Mutations at the interface of a minibinder with acyl carrier protein

The site on this acyl carrier protein from Phyllobacteriaceae posed a mixed chemical problem. Its helices exposed valine, isoleucine and leucine side chains beside acidic residues and loop backbone, so a binder had to cover nonpolar surface while accommodating the polar groups around it.

Target sequence: MNAIDNARRIVAEATHTPLDQLPEEAGVDTLESWDSIAHVNIILAVEEASQTQLTPEAIVSIVSVRTIAEILDGKTGSND

Starting binder, 92 residues: KKSFFDSLSPAEQEVLLILAPFLQKLKERLRSMKKGKIKDKKERKKEMKKVAKEAFKEFVEEYGFDFVDEEDDDSIGDALELFFSLFRALVA

Structure prediction before any mutation:
């Protein structure tokens, strides 16, 4: 499973949104169901999937399926 | 290296860095709740909302925000949603 598909599944579960409605640009600005609780559930799922602890900057940089996928690929969001 | 956070002005970054500690506090509370005994989905959803309000109330007390009526449960929920809406507005 690639990082985009993994990110879509994380968002789908946290926001209760069907996978076919979650393109990579789907995010906090397009999904009203992405509230504070959903955001934190996404953070928890991302930390489990990446086996890392997200920095404060990463926590507030998770804004879309694409940004989650970038973290899962190890490209952004972690200070070690 | 270009993240959403890095694209913001310093003033906007400061606002989000106040939000991040709250989200970390909520994260710890929800992680602990998942280890609990609540199996019913309806009760779990209700408990998650309660935990979120409690975490926000503690955050407000630590940072000294006076605009929130901590004794009014609806006021706490409204303030939490308003605070998160600032984050959403910066993304849009």
């Amino acid at each position: 499973m690639n990082a985009i598909d993994n990110a879509r599944r994380i968002v789908a579960e946290a926001t209760h949104t069907p996978l076919d409605q979650l393109p990579e640009e789907a995010g906090v600005d397009t999904l009203e169901s992405w509230d504070s609780i959903a955001h934190v559930n996404i953070i928890l799922a991302v930390e489990e999937a990446s086996q890392t602890q997200l920095t404060p900057e990463a926590i507030v940089s998770i804004v879309s399926v694409r940004t989650i996928a970038e973290i899962l690929d190890g490209k952004t969001g972690s200070n070690d | 290296k270009k993240s959403f956070f890095d694209s913001l002005s310093p003033a906007e970054q400061e606002v989000l860095l106040i939000l991040a500690p709250f989200l970390q506090k909520l994260k710890e509370r929800l992680r602990s709740m998942k280890k609990g005994k609540i199996k019913d989905k309806k009760e779990r959803k209700k408990e998650m909302k309660k935990v979120a309000k409690e975490a926000f109330k503690e955050f407000v007390e630590e940072y000294g925000f006076d605009f929130v009526d901590e004794e009014d449960d609806d006021s706490i929920g409204d303030a939490l949603e308003l605070f998160f809406s600032l984050f959403r507005a910066l993304v849009a």

All structures and changes in binding came from computation, not experiment. In the starting model, binder helix 1 lay across target V40, L44, E47, I59 and V60, and helix 2 met target I37. Helix 3 covered target V28, W34 through S36, and H39, while the binder's N-terminal loop reached target S61. Each mutant was made from, and compared with, the best design so far, called the incumbent. Mutated positions always refer to the binder.

1. Q to I at position 24 left predicted binding about the same. This helix 1 glutamine had rested against target I59, and isoleucine kept that contact while also reaching target P56. The extra nonpolar contact brought no evident benefit, and the starting design remained the incumbent.

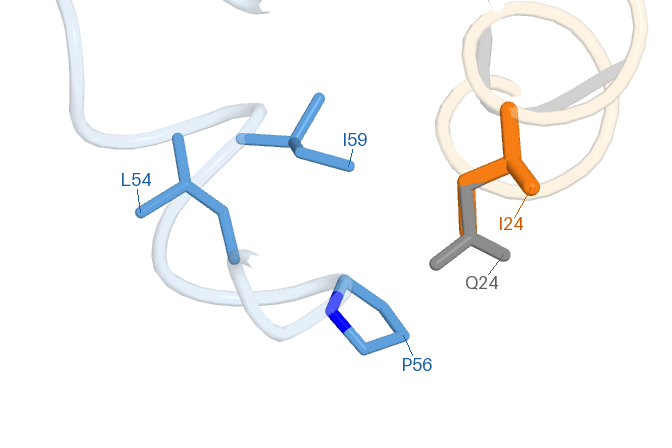
Q to I at position 24, with the old side chain gray, the new one orange, and target L54, P56 and I59 blue. Dashes in these pictures mark polar contacts in a single prediction; the text counts only contacts that most of the models share.

2. L to F at position 23, L to R at 26, K to M at 34 and K to I at 49 were together strongly disfavored by the calculation. The helix 1 leucines had covered target I59 and V40, whereas the lysines only grazed the target. The mutant could not be placed reliably and was dropped. Added bulk or charge may have disrupted the nonpolar packing, but no mutation was isolated.

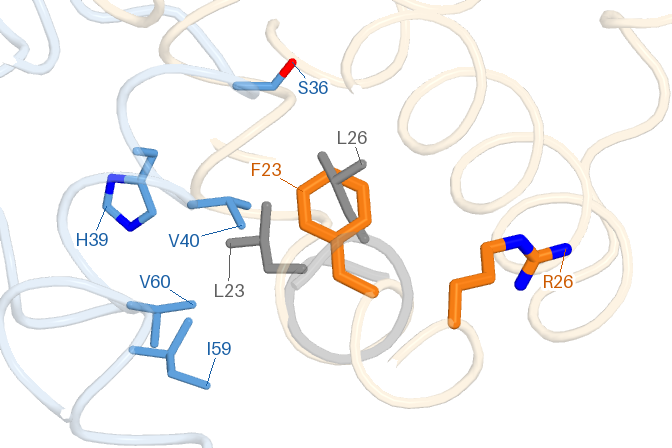
L to F at position 23 and L to R at 26, overlaid on the earlier pose near target V40 and I59.

3. F to L at position 84 was expected to reduce affinity greatly. The helix 3 phenylalanine had nestled among target V28, W34, D35, S36 and H39, and with leucine no dependable binding arrangement emerged. Phenylalanine stayed. The result suggested that this surface needed a broad aromatic face as well as hydrophobicity.

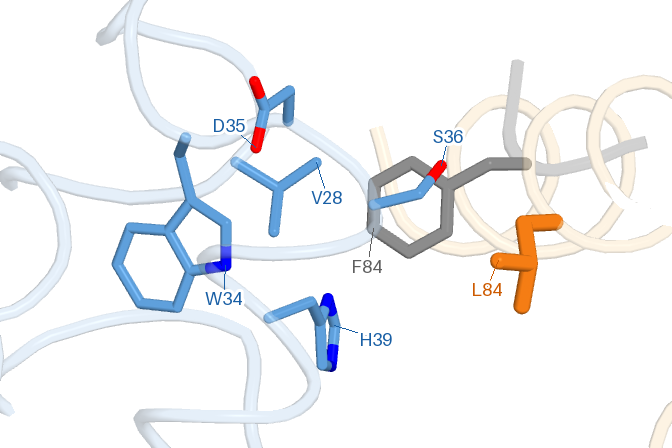
F to L at position 84, among target V28, W34, D35, S36 and H39.

4. L to Y at position 19 was computed to be unfavorable and was discarded. The helix 1 leucine had only brushed target V60, yet the tyrosine mutant's placement was uncertain. There may have been too little room for a larger, rigid ring.

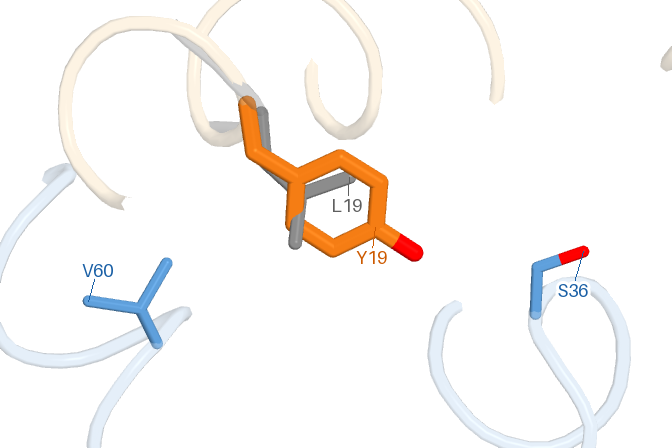
L to Y at position 19, with target S36 and V60.

5. Q to H at position 24 was inferior by the score, so glutamine remained. Histidine touched target P56 in place of I59. Since glutamine and isoleucine had both reached target I59 and fared alike, that contact appeared to be the more useful one.

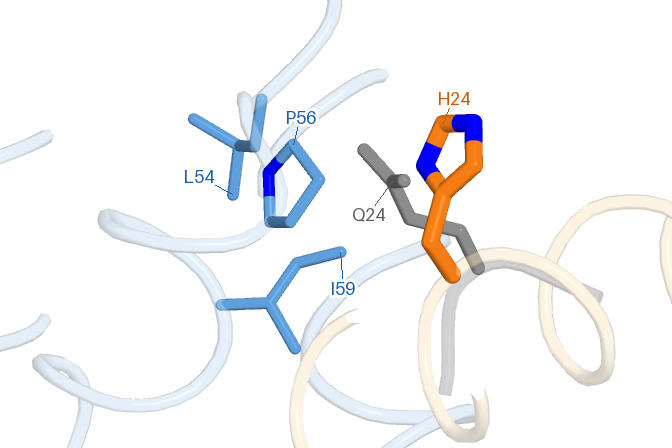
Q to H at position 24, beside target L54, P56 and I59.

6. M to Q at position 48 was favored by the calculation, and this mutant became the incumbent. Both side chains lay against target I37 from helix 2, so the contacts did not explain the gain. A polar amide may have suited the edge of the nonpolar patch better.

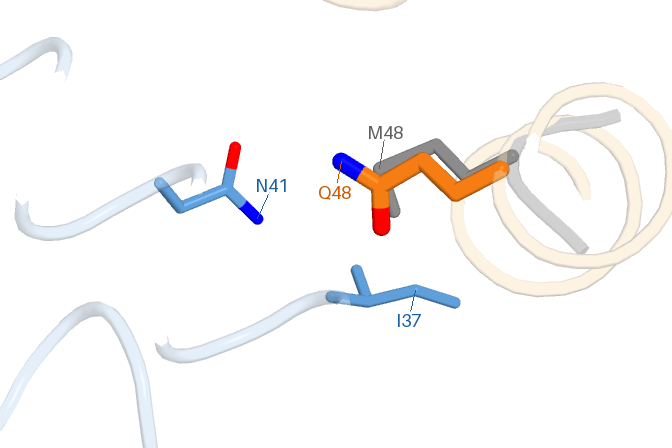
M to Q at position 48, near target I37 and N41.

7. P to K at position 21 with K to R at 45 had a positive predicted effect, and both were carried forward. Position 21 made no lasting target contact before or after. In helix 2, arginine leaned on target H16 and hydrogen-bonded to it, which lysine had not done, and binder L17 gained contact with target E57. Removing proline may also have regularized helix 1, but the contributions were not separated.

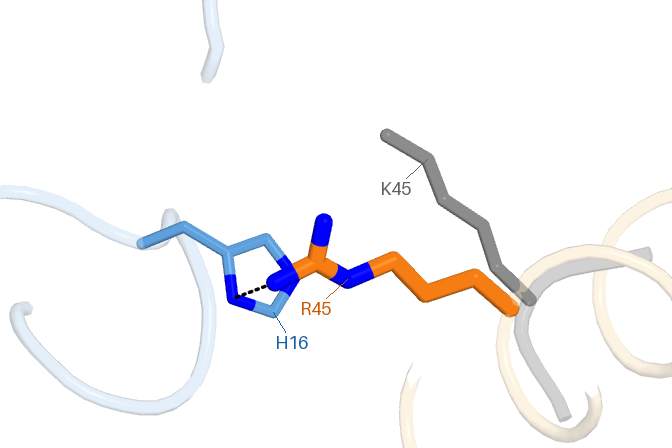
K to R at position 45, with target H16.

8. F to G at position 5 with R to Q at 31 was expected to reduce affinity, and neither was kept. Glycine gave up the loop's contacts with target E57 and V60 and its backbone hydrogen bond to target S61. Glutamine, in helix 1, still met target L44 but lost the salt bridge to E47. Binder F4, L16 and L17 also lost contacts, although Q24 gained one. Either a looser loop or the missing charge pair could have been responsible.

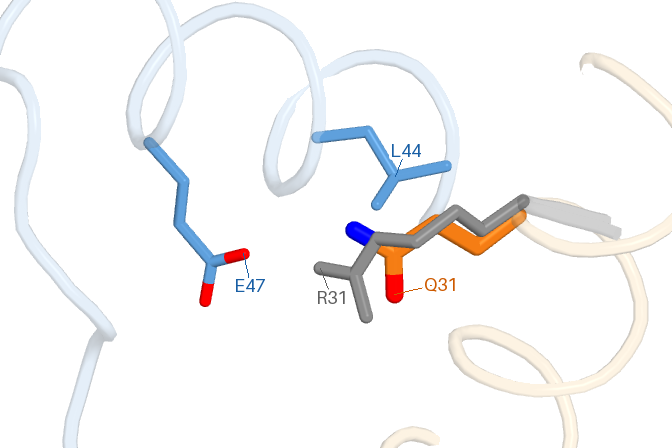
R to Q at position 31, beside target L44 and E47.

9. S to E at position 3, L to F at 26, K to W at 27 and F to I at 84 gave a mutant far inferior by the score. It had no reliable bound model and was set aside. It lacked both the lysine that paired with target E47 and the ring at position 84; the latter echoed mutant 3, although the cause could not be assigned.

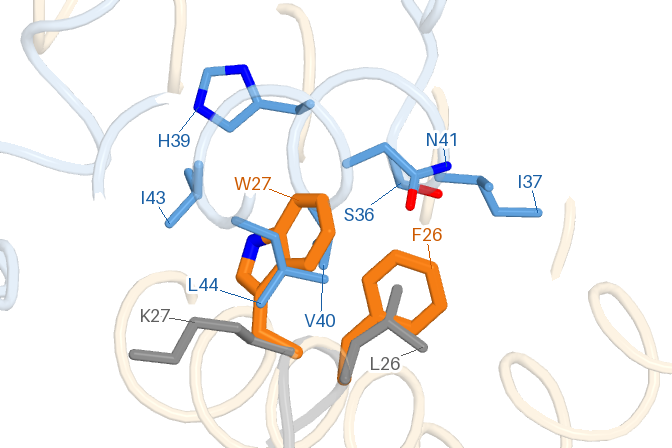
K to W at position 27 and L to F at 26, overlaid on the earlier pose near target V40, I43 and L44.

10. K to L at position 34, R to T at 45, F to T at 84 and F to V at 87 were computed to be highly unfavorable and were not retained. Binder T84 hydrogen-bonded to target S36 and H39 but no longer reached V28. Binder V87 kept target V63 while losing H39 and V60, and position 45 lost target H16. Helix 1 contacts also shifted. The new hydrogen bonds apparently could not offset the combined losses, which included two aromatic rings on helix 3.

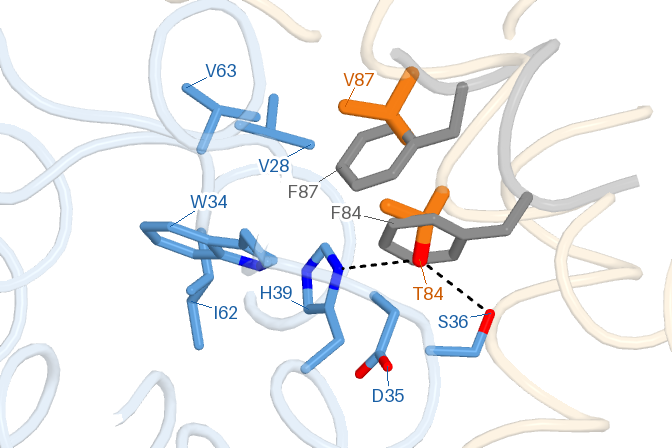
F to T at position 84 and F to V at 87, with target V28, S36, H39 and V63.

11. Y to E at position 63, E to D at 71, F to W at 84 and F to Y at 87 were expected to enhance affinity, and all four entered the incumbent. Positions 63 and 71 made no persistent target contact. Binder W84 and Y87 preserved aromatic packing and added hydrogen bonds to the backbone of target W34 and V60, respectively. Binder R88 gained a hydrogen bond to the backbone of target E32, and a close approach of like charges between binder E81 and target D35 disappeared. Rings bearing hydrogen-bond donors plausibly helped, though neither was tested alone.

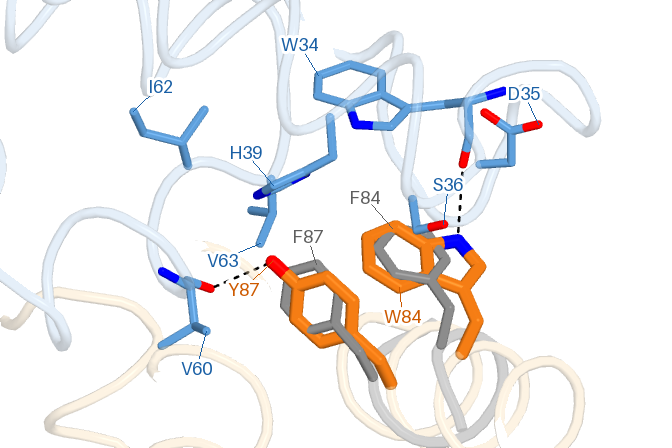
F to W at position 84 and F to Y at 87, with target W34, H39 and V60.

12. K to R at position 34 was essentially neutral in the calculation, and lysine stayed. This helix 1 lysine had no stable target partner, and arginine merely skimmed target L44, consistent with a peripheral position.

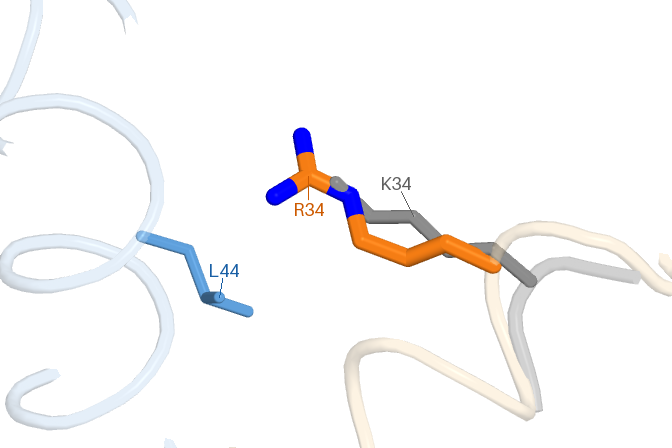
K to R at position 34, near target L44.

13. R to K at position 88 was about level by the score, leaving the incumbent in place. The helix 3 arginine had hydrogen-bonded to the backbone of target V28, L31, E32 and W34. Lysine kept only the packing against target V28, while binder Y87 gained a hydrogen bond to the backbone of target I62. The arginine network was perhaps worth less than its appearance suggested, as exposed hydrogen bonds compete with water.

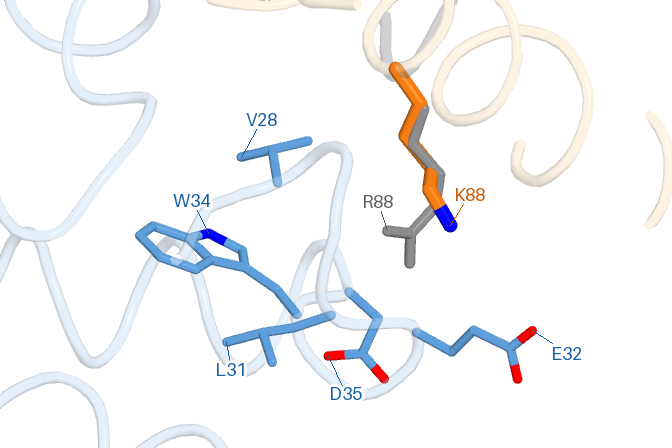
R to K at position 88, with target V28, L31, E32 and W34.

14. R to A at position 45 had no appreciable predicted effect and was not adopted. Arginine by then only rested against target H16, and alanine lost that contact. Its dispensability hinted that replacing proline had mattered in mutant 7, although the background had since changed.

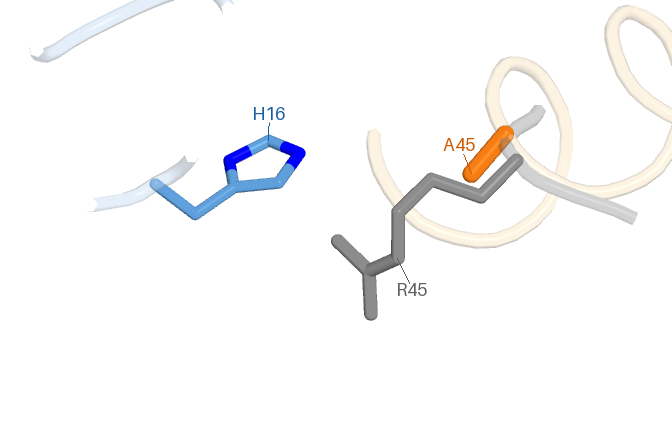
R to A at position 45, beside target H16.

15. K to A at position 2, S to I at 3, Q to H at 24 and Q to M at 48 were disfavored by the calculation and dropped. Histidine scarcely reached target I59, methionine still met target I37, and binder F4 and F5 lost their hold on target S61. The result agreed with mutants 5 and 6, though the altered loop may also have contributed.

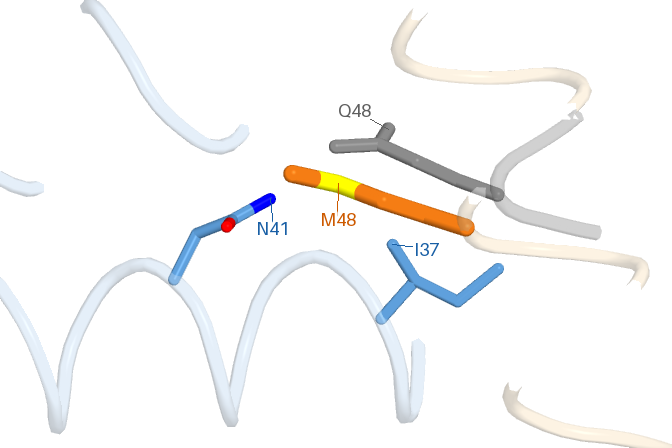
Q to M at position 48, near target I37 and N41.

16. K to P at position 1 with K to N at 27 had a negative predicted effect, so both lysines remained. Position 1 had no regular target contact in either form. Asparagine kept the helix 1 contacts with target V40 and L44 but replaced the salt bridge to E47 with a hydrogen bond. Lost charge pairing was a likely cause, although it was not isolated.

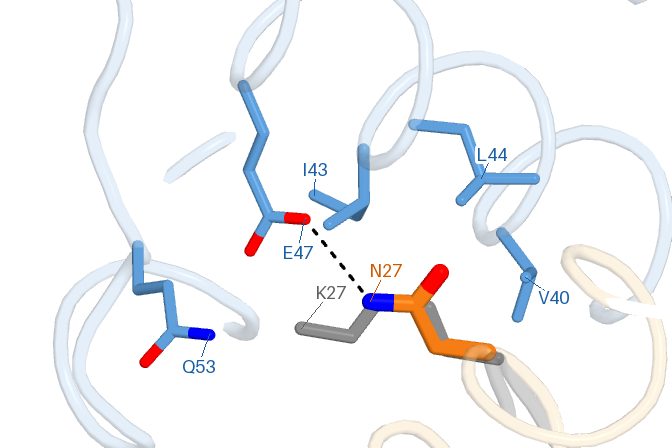
K to N at position 27, with target V40, L44 and E47.

17. K to R at position 34 combined with R to K at 88 left expected affinity about unchanged, and the incumbent stood. Binder R34 settled against target L44, K88 again lacked the hydrogen bonds to target backbone, and binder R45 traded target H16 for a salt bridge with target D35. These exchanges apparently balanced or mattered little.

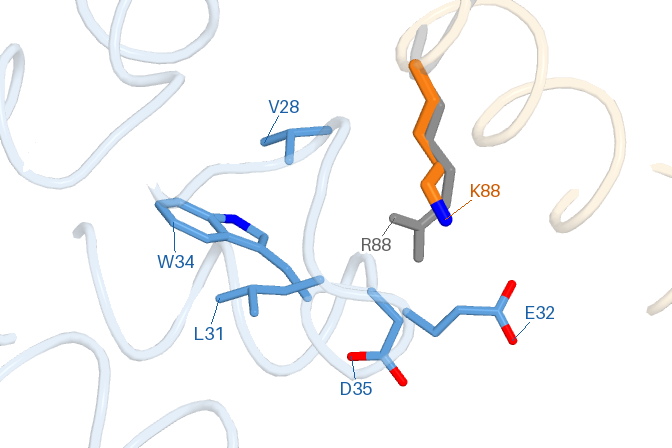
R to K at position 88, near target V28, E32, W34 and D35.

18. S to A at position 3 with K to Y at 27 was computed to be strongly unfavorable and was rejected. Tyrosine contacted target V40, I43 and L44 and hydrogen-bonded to E47, but could not preserve the salt bridge. Binder positions 3, 4 and 5 all lost contacts with target S61. As in mutant 16, a neutral donor seemed a poor substitute for lysine, though the loop losses offered another explanation.

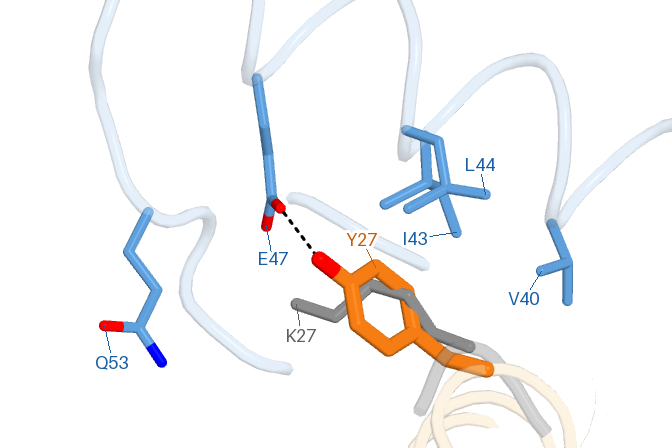
K to Y at position 27, among target V40, I43, L44 and E47.

19. K to S at position 1 was superior by the score and was kept. Neither residue at the tip of the N-terminal loop engaged the target consistently, so the contacts left this gain unexplained.

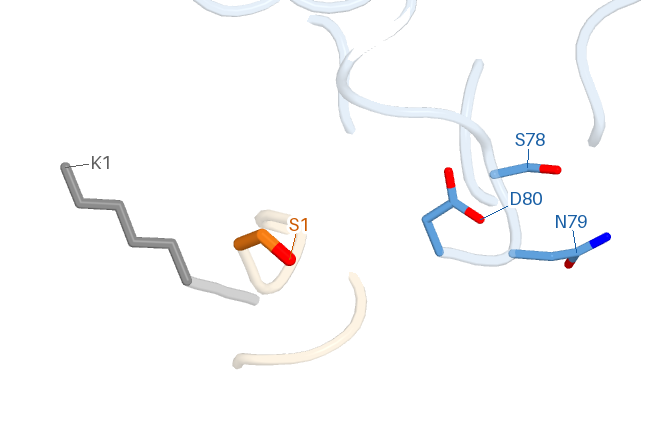
K to S at position 1, with target S78, N79 and D80.

Mutant 19 was the best design overall, far superior to the start by the score and with a confidently predicted interface. It carried the new binder residues S1, K21, R45, Q48, E63, D71, W84 and Y87.

Final sequence: SKSFFDSLSPAEQEVLLILAKFLQKLKERLRSMKKGKIKDKKERRKEQKKVAKEAFKEFVEEEGFDFVDEDDDDSIGDALELFWSLYRALVA

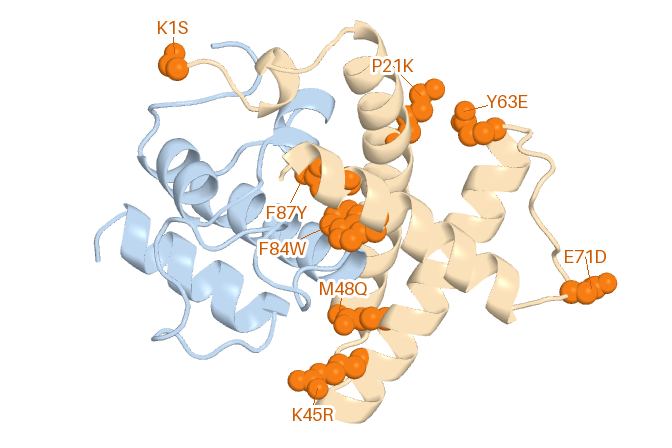
The final complex, with the target pale blue, the binder pale orange and side chains that differ from the start as orange spheres.

Taken together, the predictions favored large aromatic side chains at binder positions 84 and 87, near target H39, with the best designs using tryptophan and tyrosine that also hydrogen-bonded to target backbone. Along helix 1, they favored keeping leucines at 19, 23 and 26 against target V40, I59 and V60, glutamine or isoleucine at 24, and positive charges at 27 and 31 beside target E47. Glutamine was preferred to methionine at 48, and the better designs kept binder F4 and F5 against target S61. Several of these preferences rested on combined mutations. Positions 34 and 88 accepted either lysine or arginine, and 45 tolerated alanine. The predictions argued against smaller, nonaromatic residues at 84, tyrosine at 19, histidine at 24, and combinations that crowded the leucine face, loosened the N-terminal loop or removed a salt bridge to target E47.